The target was a transcriptional regulator of the XRE family with a cupin sensor domain. Its binding site lay mainly on β-strands, where hydrophobic side chains were bordered by charged and polar groups from the strands and adjoining loops.

Target sequence: MSDMAVTTSGAPVPSRGALIGARLKAARLDRELTLAALAAATGISASTISRLESGKRQPNLELLIPLSATLEVTIDELVSDAAVPDPRVRPRLSKRWGAEVEMLSREGSAMQTVRMVLHRRDEEPELRSHEGFEWLYVLDGRLRLRLGEHDIVLKPGEAAEFATRVPHWLGSADDRPVEIIGIFSRDGERIHVRAQTEPDRRAGR

Starting minibinder, 68 residues: QKVVTIEADSSDDIDEVIELLKEVQESGEEPSYNFNGESPYSIFEVAFKLLDMAEKEDQDQELIQLFF

Computed backbone of the complex, before any changes:
Amino acid sequence: MSDMAVTTSGAPVPSRGALIGARLKAARLDRELTLAALAAATGISASTISRLESGKRQPNLELLIPLSATLEVTIDELVSDAAVPDPRVRPRLSKRWGAEVEMLSREGSAMQTVRMVLHRRDEEPELRSHEGFEWLYVLDGRLRLRLGEHDIVLKPGEAAEFATRVPHWLGSADDRPVEIIGIFSRDGERIHVRAQTEPDRRAGR
Amino acid sequence: QKVVTIEADSSDDIDEVIELLKEVQESGEEPSYNFNGESPYSIFEVAFKLLDMAEKEDQDQELIQLFF
Repeated sequence: MSDMAVTTSGAPVPSRGALIGARLKAARLDRELTLAALAAATGISASTISRLESGKRQPNLELLIPLSATLEVTIDELVSDAAVPDPRVRPRLSKRWGAEVEMLSREGSAMQTVRMVLHRRDEEPELRSHEGFEWLYVLDGRLRLRLGEHDIVLKPGEAAEFATRVPHWLGSADDRPVEIIGIFSRDGERIHVRAQTEPDRRAGR
Repeated sequence: QKVVTIEADSSDDIDEVIELLKEVQESGEEPSYNFNGESPYSIFEVAFKLLDMAEKEDQDQELIQLFF
């Protein structure tokens, strides 16, 4: 397998397999996994993973699927033909008419970043709770935030953060819509905690 | 783990799904979700699929409160 791709630009470009291998290695090291640990988690031999990482083995979907799942990267991230992926995210609207939620992060990101437009509701707020963590920033309008016993209003330029296990409700504080940026994480504590040998995990015990 | 099955092909189905999700949240359980025969890995993926399908402002607002 060639380690170099020929392009019309005249500059050498690493082969697709070499790029995929480098990305696999970077993802493994970022998660602080040894080859042996990744092999145990995926059922792929450490030798095979090593050859994939060095570009000496051609990748295929049978290998990439368990590796990507364990390393928590998408197959698209692995197989992109750019040495450094284009970092731009094109906002995706949930729908064109009444663009109420606009996704600002890629599918599979550890943190989901969205832009929301919230309207006033005439009904009494029904507080909701769910697992996760949330950070909000007001771009325009006034945000009413119910959070436990708090009932507060945030103005443009103000932010709030909280565990979403606390019952909460979001809406416009007046007759005008409020526009916010929200950042949501369901597993935020895992990002801040070193890897542990905890038993009771859903990773197949 | 409990699996909750969601079947929705159009915005006409969304109001019923919203009521199902409210019941699930009131139960206090954190189930996994099957969506139209697929098992999404993230509740946010389910949320965005439903928001993409919703065609009414009230549906959008209910989904926002349920998931965010």

The binder initially engaged the site mostly through its second and third helices and its C-terminus. Structures and changes in binding alike were computed by a model, and none was measured in the laboratory. Each trial was made on the parent sequence, meaning the best design up to that point.

## Trial 1: E38K

On a first pass, E38K was predicted to hurt binding. Binder E38 lay in a loop without any lasting contact with the target, and the variant could not be placed reliably, so the contacts did not explain the cost of reversing this charge. The substitution was dropped.

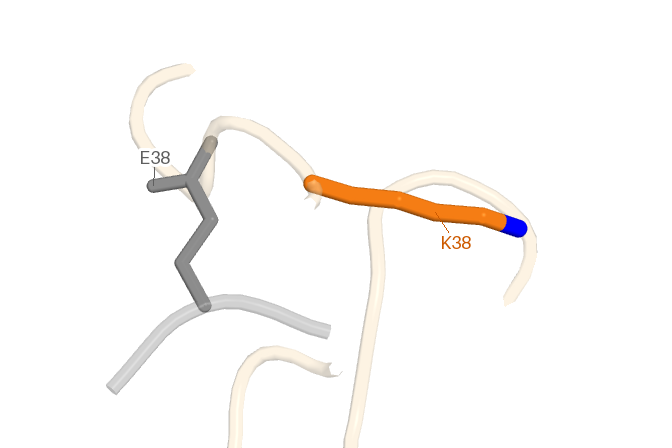
E38K laid onto the parent's pose, with the old side chain gray and the new one orange; target residues, blue in other close-ups, were too distant to draw. In every panel, a dashed line is a polar contact in that particular model; the discussion ignores those that don't recur across predictions.

## Trial 2: E30R, Q61Y and F68L

Binding was modelled for E30R, Q61Y and F68L, which together neither helped nor hurt. In a shifted pose, binder loop residue 30 stayed against target E131 and added a hydrogen bond to target H130, while Y61 in helix 3 found no steady partner. The terminal leucine kept its contact with target M116 but exchanged F184 for L170. Gains and losses may have cancelled, and the parent sequence was retained.

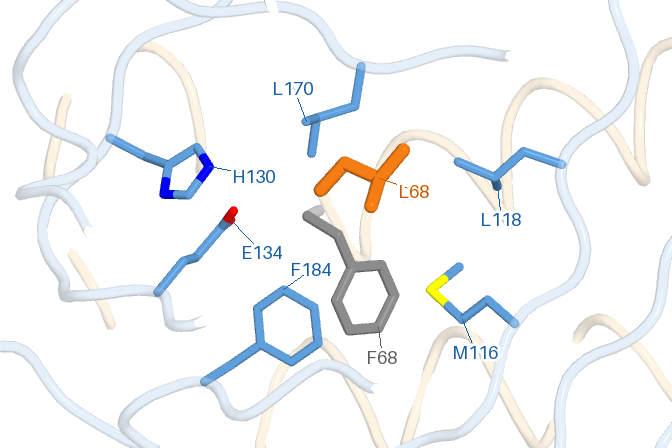
F68L among target M116, L118, H130, E134, L170 and F184.

## Trial 3: K22G and F48L

Following K22G and F48L, predicted affinity decreased relative to the parent sequence. Binder K22 in helix 1 had rested on target R128, and F48 in helix 2 on target M103. The variant had no dependable pose. Glycine may have loosened the helix, or leucine may have covered the methionine less well, but the effects were not separated. Neither substitution was kept.

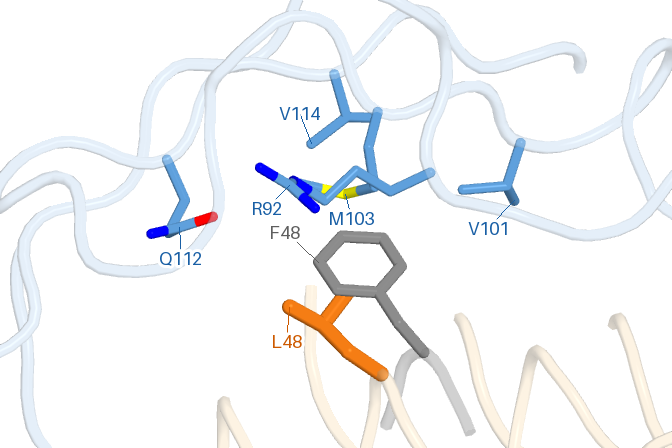
F48L with target R92, V101, M103, Q112 and V114.

## Trial 4: D60Y

With D60Y, the binder was expected to bind better. The aspartate in helix 3 had formed a salt bridge with target K95 but also lay close to the like charge of target E100. Tyrosine instead packed against target R96, W97 and A99 and hydrogen-bonded to S94, including its backbone. The pose shifted, bringing binder F44 onto target M103 and parting binder E57 from target H119.

An uncharged ring with a hydroxyl probably suited this patch because it could pack and form hydrogen bonds without the repulsion. D60Y entered the parent sequence.

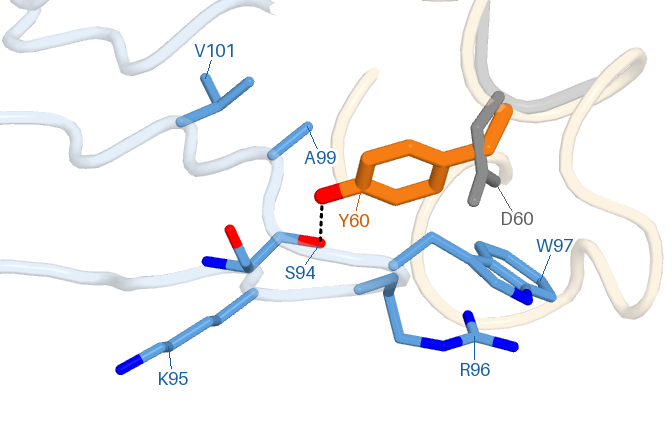
D60Y beside target S94, K95, R96, W97 and A99, with the old binder laid onto the new pose.

## Trial 5: F48E and Q61Y

In the model, F48E with Q61Y seemed to help binding. Binder F48 had covered target R92, S94, V101 and M103. Glutamate kept the M103 contact and formed a salt bridge with R92, although it approached the acidic target E107. At binder position 61, tyrosine preserved the contact with target R121 and extended to A99. This trial alone could not divide the credit, and both substitutions were carried forward.

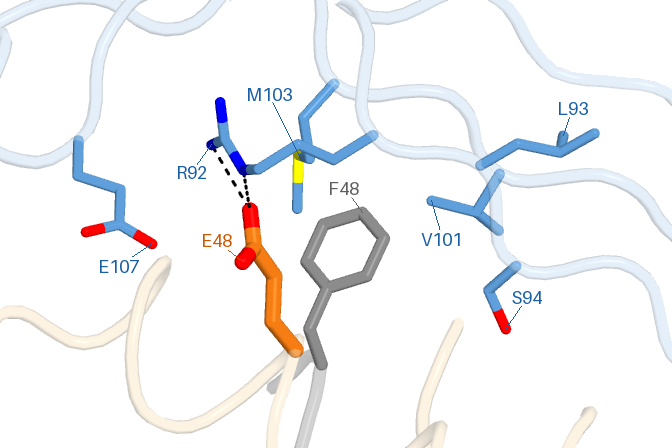
F48E with target R92, S94, V101, M103 and E107.

## Trial 6: E57D and L66A

Binding was computed for E57D and L66A, which hurt it greatly. In helix 3, E57 had lain against target W97 and paired with R121, while the backbone of binder L66 had hydrogen-bonded to target R186. No reliable pose emerged for the variant. The shorter aspartate may have fallen short of the arginine or weakened the helix, though loss of the leucine could also have mattered. Both were discarded.

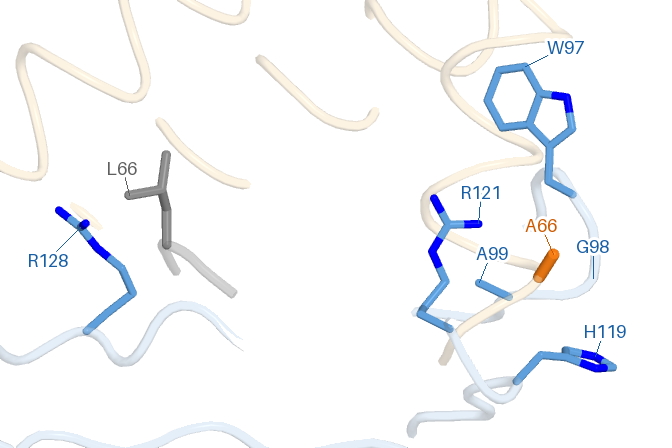
L66A laid onto the parent's pose, with target W97, A99, H119, R121 and R128.

## Trial 7: E30L

Predicted affinity fell sharply following E30L. In this parent sequence, binder E30 formed a salt bridge with target R186, which leucine could not supply, and the model was unable to settle on a pose. Arginine had been tolerated here in trial 2, with other substitutions and in an earlier pose, so the inferred need was for a polar side chain, not necessarily an acid. E30 stayed.

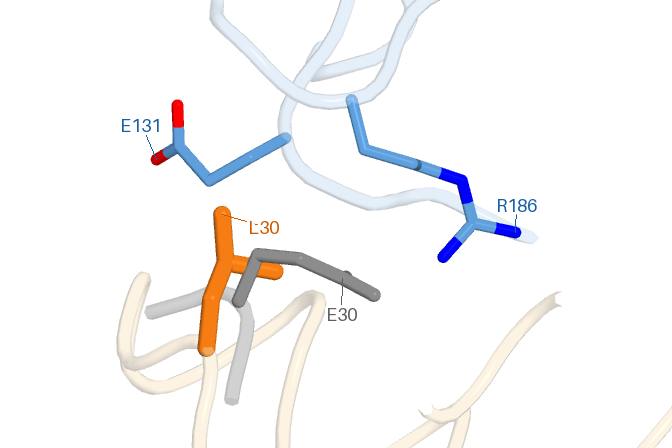
E30L laid onto the parent's pose, near target E131 and R186.

## Trial 8: E45R and A54S

With E45R and A54S, the binder was predicted to bind worse. Arginine in helix 2 removed a like-charge pairing with target E107, and loop residue 54 kept its backbone hydrogen bond to target R96. Elsewhere, however, binder Q25 and E30 lost their packing against target H130 and R186, respectively, and binder L51 lost its backbone bond to target R96. These losses may have outweighed any local relief. The pair was set aside.

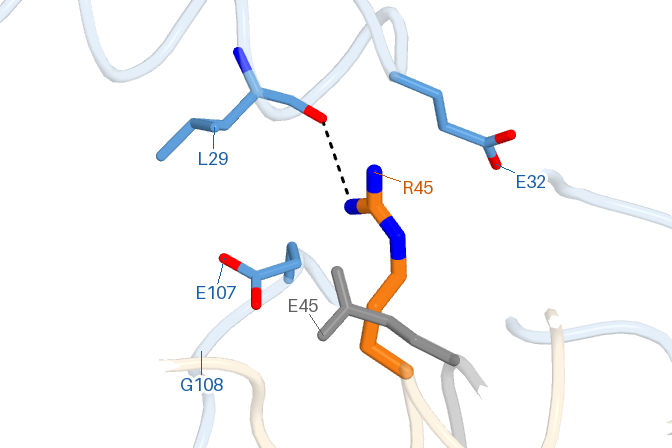
E45R with target L29, E32, E107 and G108.

## Trial 9: Q25L, E48F and M53Y

By calculation, Q25L, E48F and M53Y appeared to help binding greatly. Leucine in helix 1 kept the glutamine's contact with target H130 and added packing and a backbone hydrogen bond to R186. The restored binder F48 spread across target R92, L93, S94, V101 and M103, while binder E45 took over the salt bridge to R92. Y53 in helix 2 only grazed target R96, where methionine had made no steady contact.

The binder thus regained aromatic cover of the strands while keeping an ion pair, a plausible reason for the gain, although no substitution was isolated. All three joined the parent sequence.

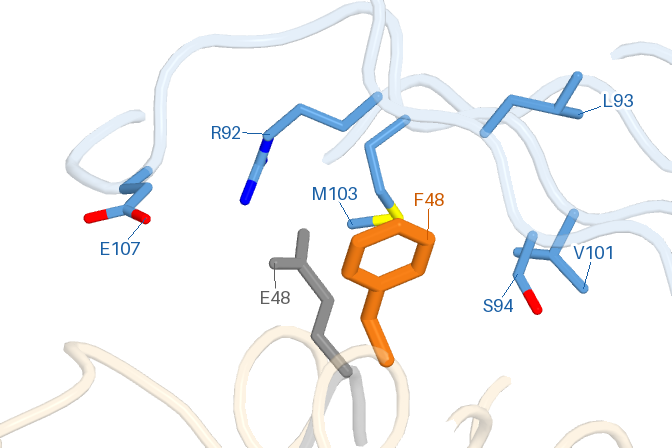
E48F with target R92, L93, S94, V101, M103 and E107.

## Trial 10: L25E and D58Y

Binding was modelled for L25E and D58Y, which together hurt it severely. As the pose shifted, binder residue 25 left target H130 and R186 for a salt bridge with R128. In helix 3, D58 had paired with target R121, which the tyrosine merely brushed. The new ion pair apparently did not repay what was lost, and neither substitution was kept.

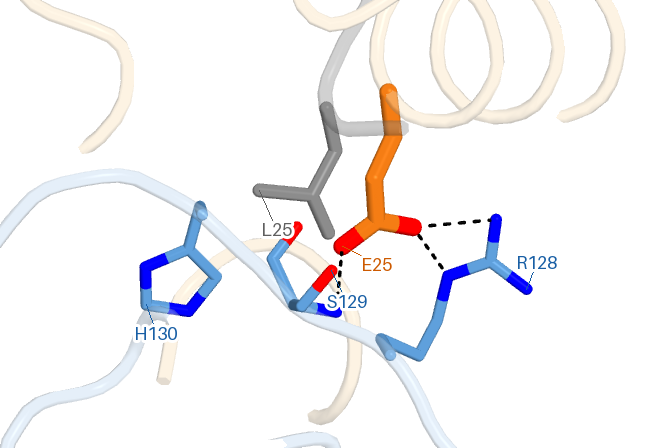
L25E near target R128, S129 and H130, with the old binder laid onto the new pose.

## Trial 11: D9E

Predicted affinity was maintained following D9E. Neither acid made a persistent contact from this binder loop, consistent with a conservative change away from the interface. The parent sequence stood.

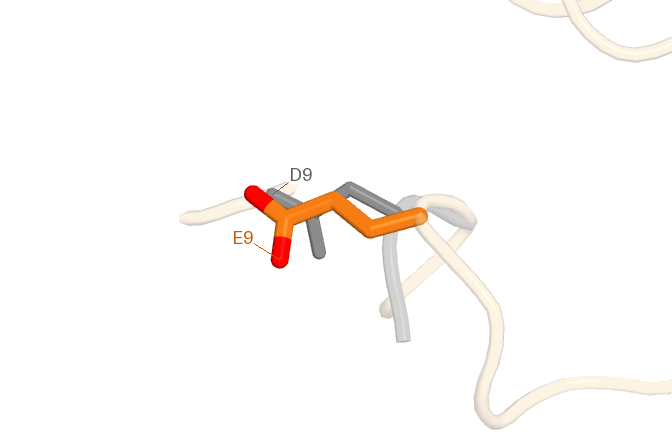
D9E with the old binder laid onto the new pose and no target residue near enough to draw.

## Trial 12: K2E

With K2E, the binder was expected to bind about equally well. The lysine near its N-terminus had no regular partner, and glutamate only skimmed target P199, so charge here seemed to matter little. K2 was retained.

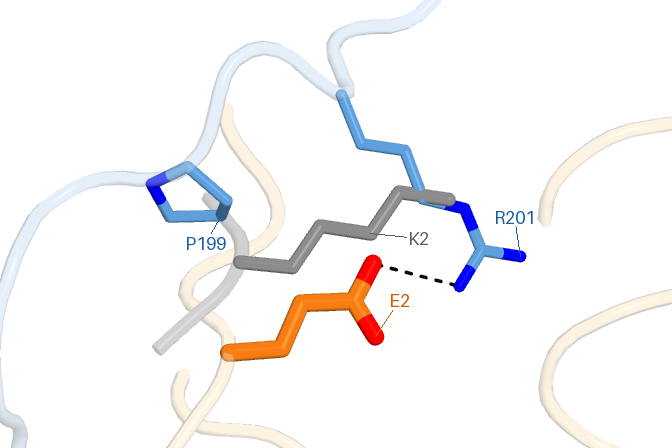
K2E near target P199 and R201.

## Trial 13: Y61Q

Taken alone, the reversion Y61Q seemed to hurt predicted binding. The tyrosine had packed against target A99, L118 and R121 and hydrogen-bonded to the backbone of H119. Glutamine scarcely reached A99 and H119, and binder E57 also lost its salt bridge with target R121. This isolated the value of Y61 in the current pose, where its ring probably both filled space and steadied the arginine. Tyrosine stayed.

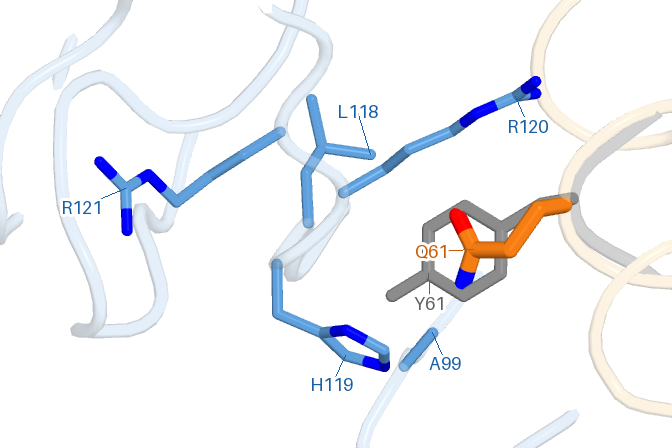
Y61Q with target A99, L118, H119, R120 and R121.

## Trial 14: F44Y and Q65D

Binding was computed for F44Y and Q65D, which left it about unchanged. Tyrosine in helix 2 preserved the packing against target Q112, F184, S185 and R186 and added hydrogen bonds to S185 and R186. In helix 3, residue 65 traded a hydrogen bond to the target L170 backbone for a salt bridge with R120, while binder E57 and D58 lost their bridges to target R121. The polar exchanges appeared to balance, and the parent sequence was kept.

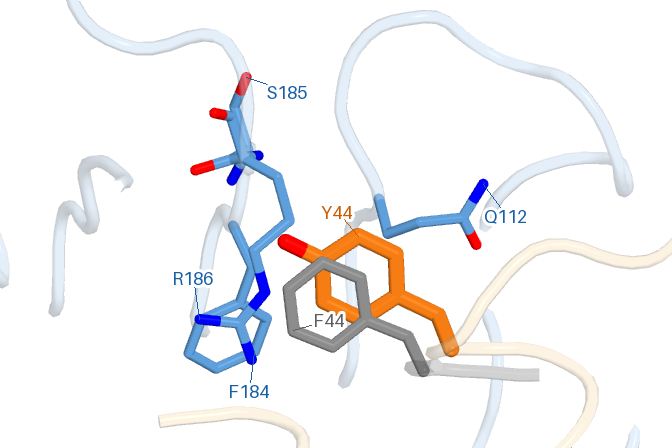
F44Y with target Q112, F184, S185 and R186.

## Trial 15: V17I, L51M and D52E

After V17I, L51M and D52E, computed affinity stayed close to that of the parent sequence. Residue 17 in helix 1 remained off the interface. In helix 2, methionine reproduced the leucine's packing against target S94 and V101 and its backbone bond to R96, while either acid at 52 met the target only lightly. These conservative substitutions were not carried forward.

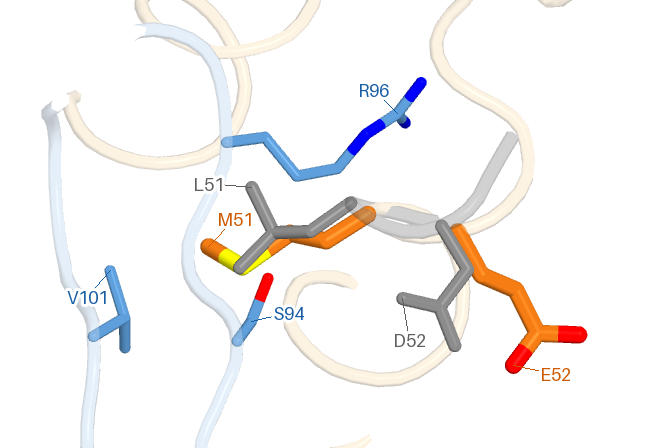
L51M and D52E with target S94, R96 and V101.

## Trial 16: K56S

With K56S, the binder was predicted to bind much as before. Lysine and serine alike made only glancing contact with target W97, suggesting that this loop side chain contributed little. The parent sequence was unchanged.

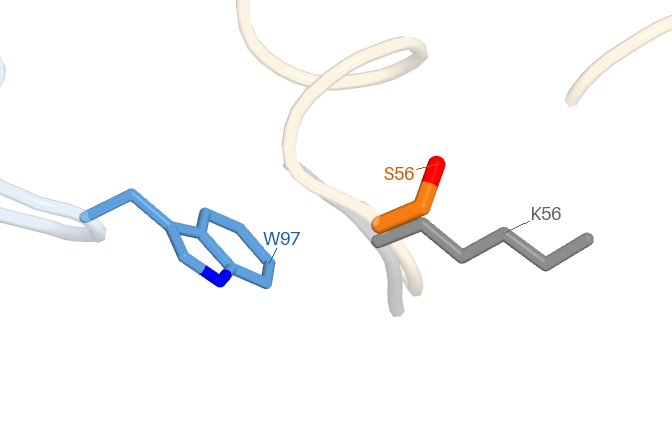
K56S beside target W97.

## Trial 17: V3I, Y41T and F67W

In the model, V3I, Y41T and F67W seemed to hurt binding. Binder strand residue 3 stayed clear of the target. Threonine in the loop kept the tyrosine's contacts with target E107 and G108 and added hydrogen bonds. Tryptophan in helix 3 met the same target residues as phenylalanine: V101, M103, V114, M116 and F184.

Elsewhere, binder F44 lost target S185, and binder L51 its bond to target R96. The larger ring might have disturbed the fit, but the contacts gave no clear cause. All three were dropped.

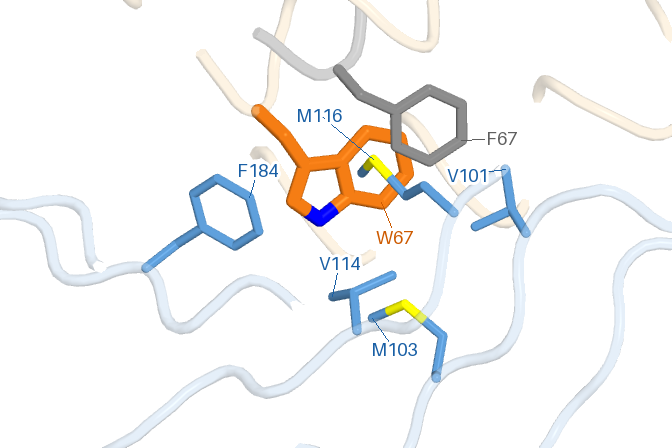
F67W among target V101, M103, V114, M116 and F184.

## Trial 18: F44L and E57W

Binding was modelled for F44L and E57W, which hurt it greatly. Leucine still touched target Q112 and F184 but no longer reached S185 or R186. Tryptophan lay against target W97 and H119, giving up the glutamate's salt bridge to R121, and binder D58 lost its bridge too. Either the smaller side chain at 44 or the missing charge at 57 could have been responsible. Neither substitution was kept.

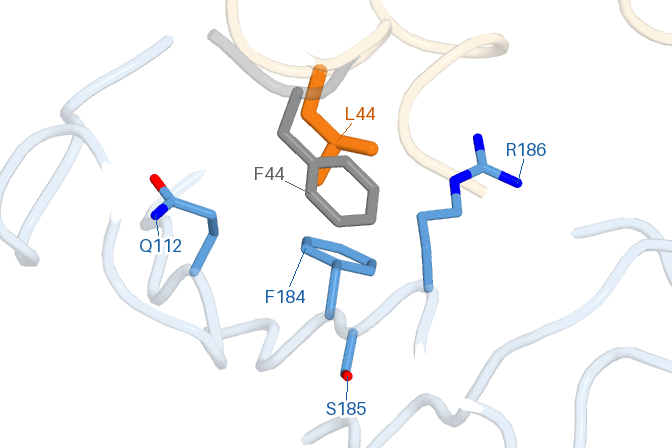
F44L with target Q112, F184, S185 and R186.

## What the predictions favored

The best design came from trial 9 and differed from the start by Q25L, M53Y, D60Y and Q61Y. It was predicted to bind far better than the starting binder, through a confidently modelled interface.

Final sequence: QKVVTIEADSSDDIDEVIELLKEVLESGEEPSYNFNGESPYSIFEVAFKLLDYAEKEDQYYELIQLFF

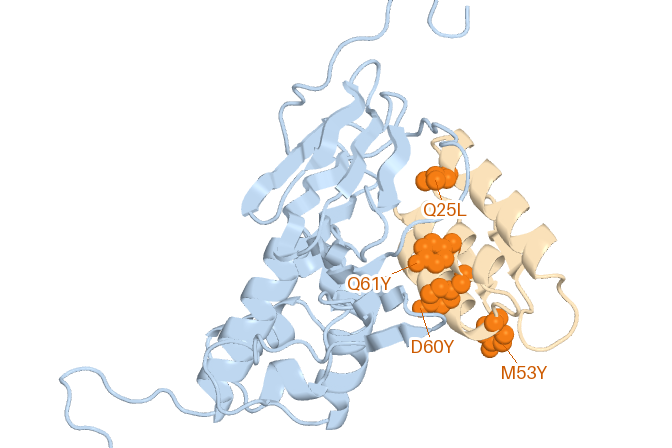
The final complex, with the target pale blue, the binder pale orange and side chains that differ from the start shown as orange spheres.

The predictions favored broad aromatic and aliphatic cover of the target's strands. The firmest evidence supported tyrosines at binder positions 60 and 61, each tested singly and each combining ring packing with a hydrogen bond to the target backbone. Judged by their contacts, binder F44, F48, L51, I64, F67 and F68 carried the hydrophobic interface around target V101, M103, M116 and F184, while binder L25 lay against target H130 and R186.

Around this core, the favored design set acids against the target's arginines: binder E30 with R186, E45 with R92, and E57 and D58 with R121. The predictions argued against leucine at 30, glutamine at 61 and, for no evident reason, lysine at 38. Combinations that removed or shortened the acids at 45, 57 or 58, or cut F44 or F48 down to leucine, also fared poorly, though the blame could not be assigned singly. Substitutions at the peripheral positions 2, 9 and 56 offered nothing, and new polar contacts brought no predicted gain when they came at the expense of the salt bridges to target R121.